Designing a nanobody against a lysine--tRNA ligase

The target is lysine--tRNA ligase from a Chloroflexota bacterium, possibly just one domain of the enzyme that attaches lysine to its tRNA.

Target sequence: MPAEAADLHADQRRFLARLADRVRSAAGAPDSGDDWQSLIFDIARAEDVPPRRAFEAIYLAFLGRPNGPRAGWLLASLDRGFVRERAWEASGWTAAGPPERLPVGG

Starting nanobody: QVQLQESGGGLVQPGGSLRLSCAASGFTASKYEMRWYRQAPGEEREFVAFIIGILATTNYADSVKGRFTISRDNGKNTLYLQMNSLKPEDTAVYFCVAILGPRRISWGQGTQVTVSS

Backbone model:
């Protein structure tokens, strides 16, 4: 299912781009679930994105649905390179949909 | 070297069960999104299920929901697909897939599942 029309909006794509950028820097790379949670809130505040919409962006990018477990813990359980690359890819999803790759489930 | 090796396929009667395994090496499977796909002859590859994250968040194609269970054993770096209440429509080659990154999608060789009287 393409995510473009129903799932991510421009503010959420901007949030994901900033997440990818912050994770790329070794000095800003979070470690624990709480570190990730704090980073999510910091980016949301800096980008003027309500936290609810920032969490939704993460769930859509990583789970293909608008809800999920605590976002900081989800990201903490994943490889940092994977997190960065998925967030960057999702930030580029447009009305035309995600790039031609394996679809996120369902 | 990233490698995925499926096993556990075979011939089974309708209503039967099989458990597929996928031994992963060269990476830590629990840190990535892992999927099962299947492909019936003449058809496109079809999503079956995924598992991601430490809480083992899962999702399933509607056609298998309630009958198939994706799981993993992190100690063995192994992904599983428990298939119950099998139907002839489930006949396909089943592939283990690791999503390592946007240009790093690794596929296993596949294991044949045949559901027939």
């Amino acid at each position: 299912m393409p995510a473009e029309a129903a799932d991510l909006h421009a503010d959420q794509r901007r949030f994901l781009a900033r997440l990818a950028d912050r994770v790329r820097s070794a000095a800003g790379a979070p470690d624990s679930g709480d570190d990730w949670q704090s980073l999510i809130f910091d980016i949301a505040r800096a980008e003027d994105v309500p936290p609810r919409r920032a969490f939704e962006a993460i769930y859509l990018a990583f789970l293909g649905r608008p809800n999920g477990p605590r976002a900081g813990w989800l990201l903490a359980s994943l490889d940092r390179g994977f997190v960065r690359e998925r967030a960057w890819e999702a930030s580029g999803w447009t009305a035309a949909g995600p790039p031609e790759r394996l679809p996120v489930g369902g | 070297q990233v490698q995925l090796q499926e096993s556990g396929g075979g011939l089974v009667q309708p209503g039967g069960s099989l458990r597929l395994s996928c031994a992963a090496s060269g990476f830590t499977a629990s840190k990535y999104e892992m999927r099962w796909y299947r492909q019936a002859p003449g058809e496109e590859r079809e999503f079956v299920a995924f598992i991601i994250g430490i809480l083992a968040t899962t999702n399933y194609a509607d056609s298998v929901k309630g009958r198939f269970t994706i799981s993993r054993d992190n100690g063995k770096n192994t992904l599983y697909l428990q298939m119950n209440s099998l139907k002839p429509e489930d006949t396909a080659v089943y592939f283990c897939v690791a999503i390592l990154g946007p240009r790093r999608i690794s596929w296993g060789q596949g294991t044949q599942v045949t559901v027939s009287s």

The site combines hydrophobic target residues, including Leu63, Leu78 and Phe82, with polar and charged ones such as Ser77, Asp79, Glu85 and Arg86. Numbering runs sequentially along each chain rather than following an antibody scheme. All structures and binding outcomes here are computed, and none is measured.

The binder's Pro102, in CDR3, rests against target Glu85. What does Pro102His do?

Prediction: Computed binding goes up, and this design becomes the current lead. His102 makes a backbone hydrogen bond to target Glu85 and touches Glu89. A likely reason is that histidine has the backbone NH that proline lacks.

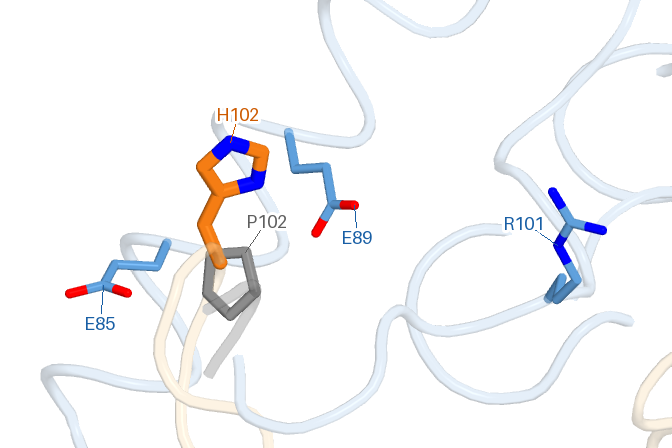
Pro102His beside target Glu85 and Glu89, with the old side chain gray, the new one orange and target residues blue. The close-ups each come from a single predicted structure, whose polar contacts are dashed; a bond that most other predictions lack is treated as absent in the text.

With His102 engaging target Glu85 and Glu89, what follows from His102Met?

Prediction: Computed binding holds steady, and histidine stays. Methionine makes both contacts too, suggesting that the backbone matters more here than the histidine ring.

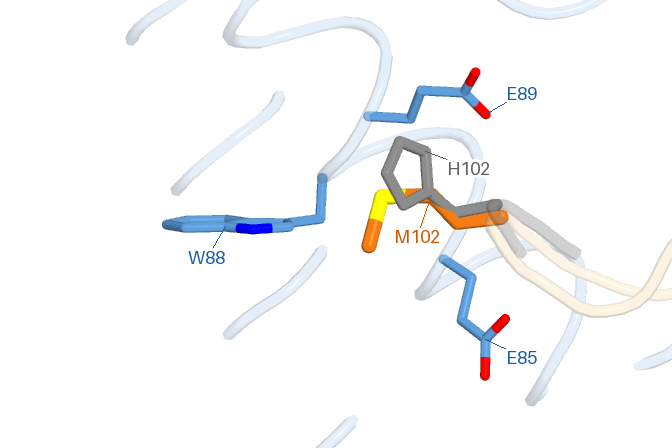
His102Met with target Glu85, Trp88 and Glu89.

In CDR2, Gly53 only grazes target Ser77 and Leu78. How does Gly53Asn fare?

Prediction: There is a large predicted loss. Asparagine contacts target Leu74 and Leu78, but binder Thr58 loses its backbone hydrogen bond to target Arg65, and binder His102 leaves target Glu89. There may be too little room for a side chain.

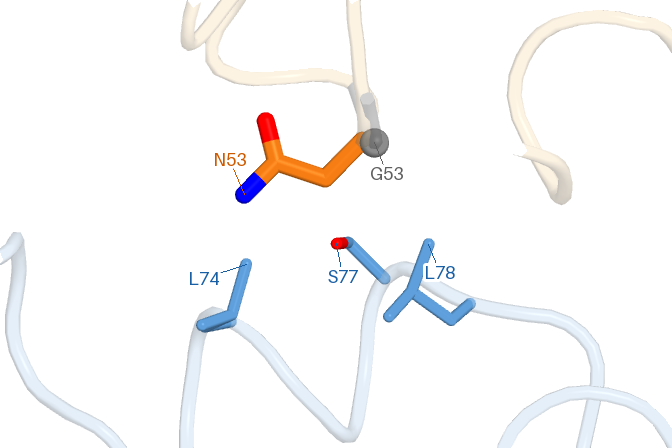
Gly53Asn near target Leu74, Ser77 and Leu78.

Next door, Ile52 nestles against target Phe62, Leu78 and Phe82. What about Ile52Phe?

Prediction: Computed binding goes down sharply. The binder cannot be placed reliably, so its new contacts are unknown. The ring is perhaps too bulky for this hydrophobic patch.

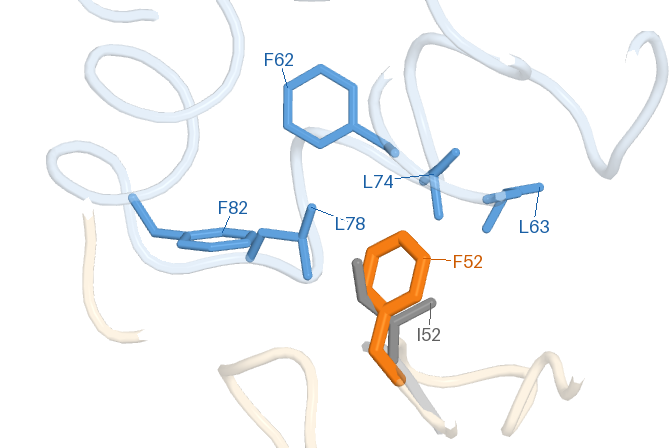
Ile52Phe among target Phe62, Leu78 and Phe82.

Lys31, in CDR1, lies against target Asp79, and their backbones share a hydrogen bond. What comes of Lys31Ser?

Prediction: The variant is expected to be a weaker binder. Serine keeps the hydrogen bond but loses the packing, which suggests that lysine's long chain contributes. A new contact between binder Arg45 and target Val104 does not compensate.

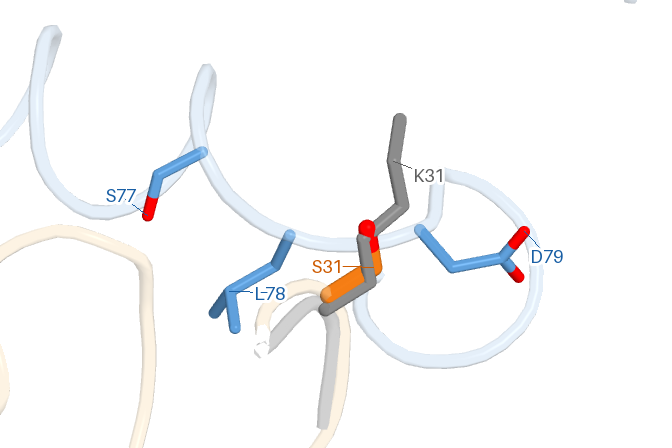
Lys31Ser beside target Leu78 and Asp79.

Phe50, in CDR2, leans on target Leu63. What does Phe50Val bring?

Prediction: The change is predicted to be very harmful, and no trustworthy pose emerges. Valine is also hydrophobic, but may be too short to replace the ring.

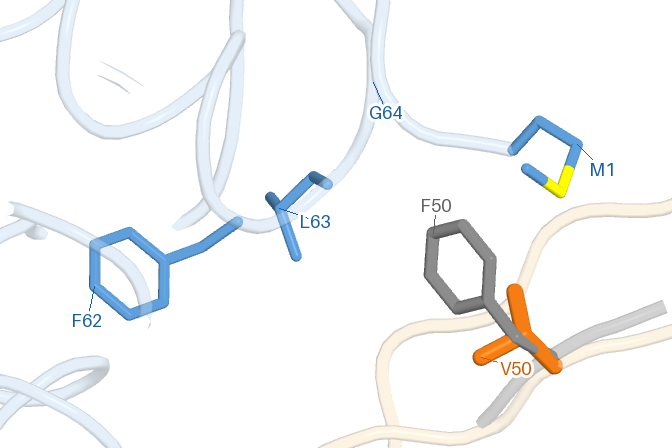
Phe50Val with target Phe62, Leu63 and Gly64.

Asn59, also in CDR2, brushes target Leu63, Gly64 and Arg65. How does the design respond to Asn59Tyr?

Prediction: The change is predicted to be harmless, but is not kept. Tyrosine only skims target Pro2, Arg65 and Glu100, perhaps too lightly to matter. Binder His102 adds packing on target Glu85 and a hydrogen bond to Glu89, without net benefit.

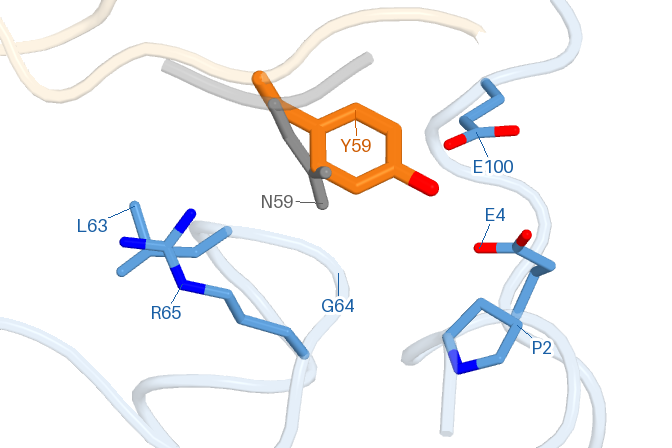
Asn59Tyr near target Pro2, Leu63, Arg65 and Glu100.

In CDR1, Arg35 sits near another positive charge, target Arg86. What happens with Arg35Tyr?

Prediction: Computed binding goes down. Tyrosine hardly reaches target Met1 and Pro2. Although binder Phe50 and His102 gain contacts, the framework's Tyr37 and Trp107 both leave target Leu102, which may outweigh any relief from repulsion.

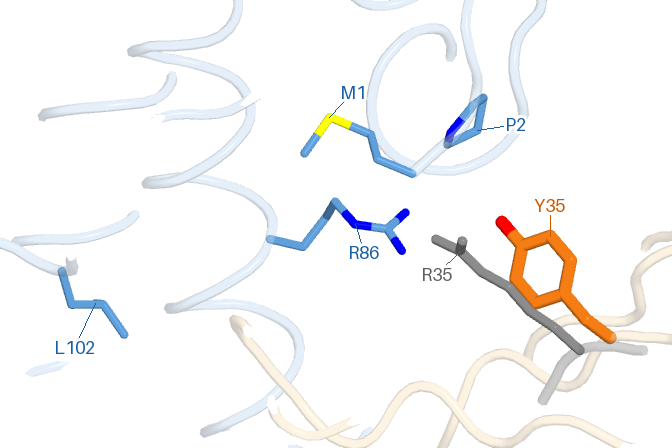
Arg35Tyr with target Met1, Pro2, Arg86 and Leu102.

Ile54, in CDR2, touches target Ser77. Where does Ile54Lys take the design?

Prediction: This step brings a predicted gain, and Lys54 joins His102 in the current lead. Lysine still touches target Ser77, and its backbone now hydrogen-bonds with that serine's backbone and side chain. Binder Leu55 also reaches target Trp73, and binder Arg45 meets target Val104. The benefit may come from a better-seated loop, since no salt bridge appears.

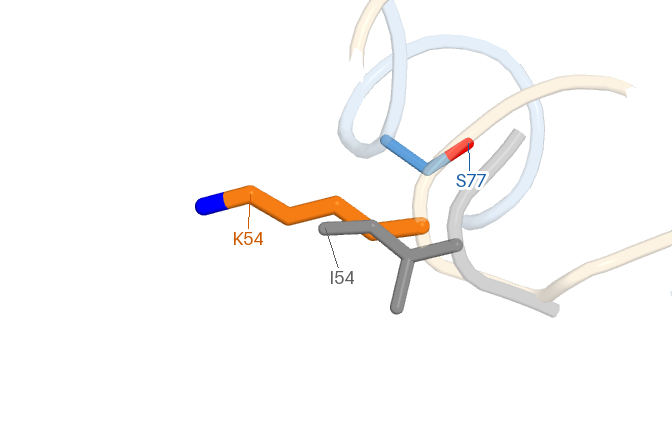
Ile54Lys beside target Ser77.

In the current lead, binder Ile52 contacts target Leu78 and Phe82. What is the effect of Ile52Val?

Prediction: A much weaker binder is expected. Valine touches target Leu63 and Leu78 but loses Phe82. Binder Tyr37 and Ile99 also leave target Leu102, and binder Arg45 leaves target Val104. With phenylalanine faring badly too, the position seems to need a close match in size and shape.

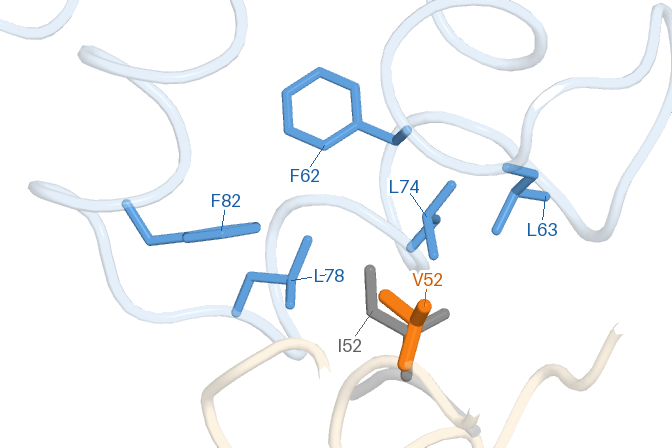
Ile52Val among target Leu63, Leu78 and Phe82.

Leu55, in CDR2, lies against target Pro69 and Trp73. What does Leu55Ser do?

Prediction: Computed binding goes down. Serine keeps target Trp73 but loses Pro69, plausibly because it is small and polar. Binder Arg45 also parts from target Val104.

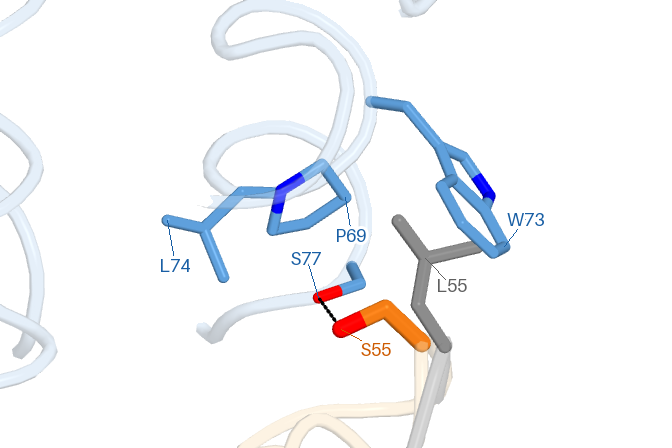
Leu55Ser near target Pro69 and Trp73.

From that same leucine on target Pro69 and Trp73, what about Leu55Tyr?

Prediction: This too is predicted to be harmful. Tyrosine keeps only Trp73 of that pair, and the hydrogen bond between the backbones of binder Lys54 and target Ser77 disappears. Leucine's shape apparently bridges the two rings better than either replacement.

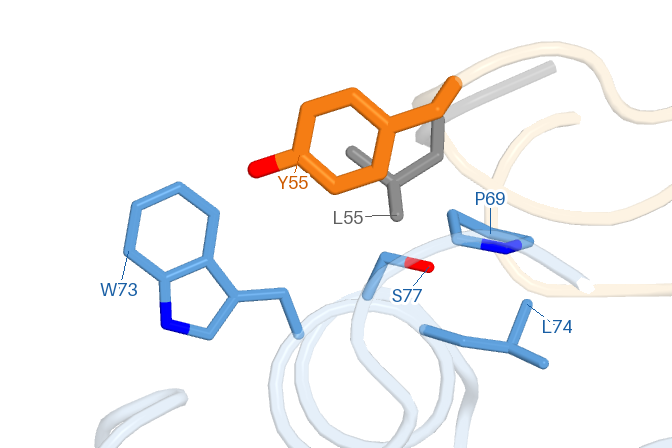
Leu55Tyr near target Pro69 and Trp73.

Binder Asn59 now hydrogen-bonds to the backbone of target Leu63. How does Asn59Ile turn out?

Prediction: The predicted loss is large. Isoleucine presses on target Leu63 and Arg65, but its side chain cannot hydrogen-bond. Binder Lys54 and Thr58 lose backbone bonds to target Ser77 and Arg65, and binder His102 leaves target Trp88. Since tyrosine is tolerated in an earlier design, isoleucine's branching near the backbone may be what unsettles the loop.

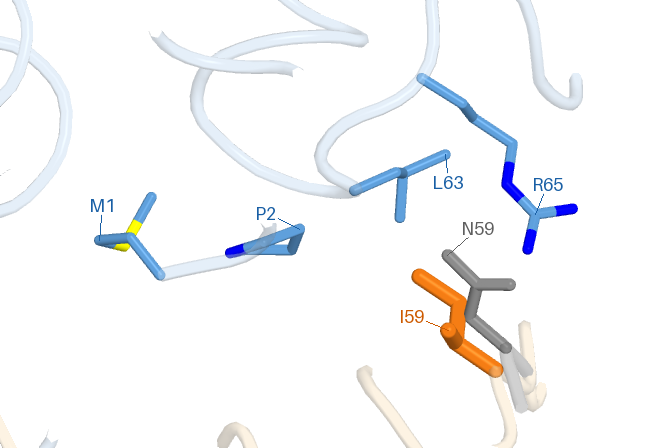
Asn59Ile with target Leu63 and Arg65.

In CDR3, Gly101 makes only glancing contact with target Phe82 and Glu85. What follows from Gly101Pro?

Prediction: The result is expected to be a weaker binder. Proline meets target Gly81, and binder Arg103 and Trp107 gain contacts, but binder His102 comes off target Trp88. The rigid ring may restrict a loop shape that glycine allows.

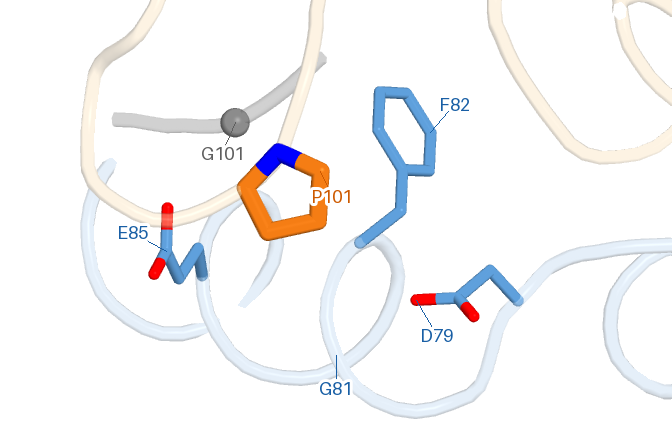
Gly101Pro beside target Gly81, Phe82 and Glu85.

Thr57, in CDR2, rests on target Leu63. What comes of Thr57Val?

Prediction: The change is predicted to be helpful, and Val57 enters the current lead. Valine touches both target Leu63 and Pro69, so a methyl in place of a hydroxyl probably suits this nonpolar surface. The pose also shifts, making the cause less certain: binder Leu55 gains target Ser77, while binder Tyr37, Arg45 and Asn59 lose contacts.

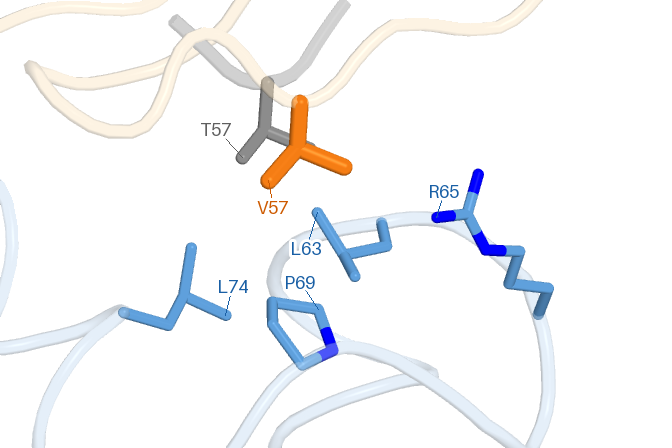
Thr57Val with target Leu63 and Pro69.

Tyr32, in CDR1, sits against target Asp79 and Phe82 and hydrogen-bonds to the aspartate. What happens with Tyr32Phe?

Prediction: Computed binding is about the same, and tyrosine stays. Phenylalanine keeps both packing contacts without the hydrogen bond, suggesting that the ring does most of the work, though contacts elsewhere also rearrange.

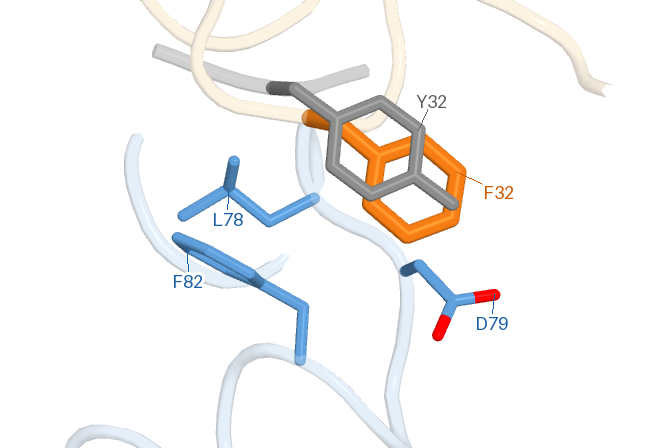
Tyr32Phe beside target Asp79 and Phe82.

The best design overall carries Pro102His, Ile54Lys and Thr57Val, and is expected to be a much stronger binder than the starting nanobody. Its interface is modelled with confidence.

Final sequence: QVQLQESGGGLVQPGGSLRLSCAASGFTASKYEMRWYRQAPGEEREFVAFIIGKLAVTNYADSVKGRFTISRDNGKNTLYLQMNSLKPEDTAVYFCVAILGHRRISWGQGTQVTVSS

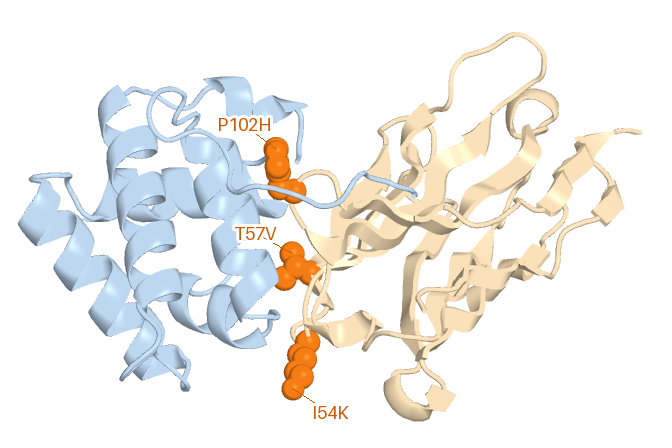
The final complex, with the target pale blue, the binder pale orange and the changed side chains as orange spheres.

What, then, does this target want? The predictions favor a closely fitted hydrophobic CDR2: Phe50 on target Leu63, Ile52 on target Leu78 and Phe82, Leu55 across target Pro69 and Trp73, and Val57 on target Leu63 and Pro69. They also favor backbone hydrogen bonds from binder Lys31, Lys54, Thr58 and His102 to target Asp79, Ser77, Arg65 and Glu85, respectively. Methionine serves about as well at binder position 102, as does either tested aromatic ring at 32. Binder Glu33 and Arg104 form modelled salt bridges with target Arg86 and Glu85, though no step tests them.

On the binder, the predictions argue against resizing Ile52 or Leu55, shortening Phe50 or Lys31, and placing asparagine at 53, isoleucine at 59, tyrosine at 35 or proline at 101 or 102. A new local contact is often a poor trade when contacts elsewhere come apart.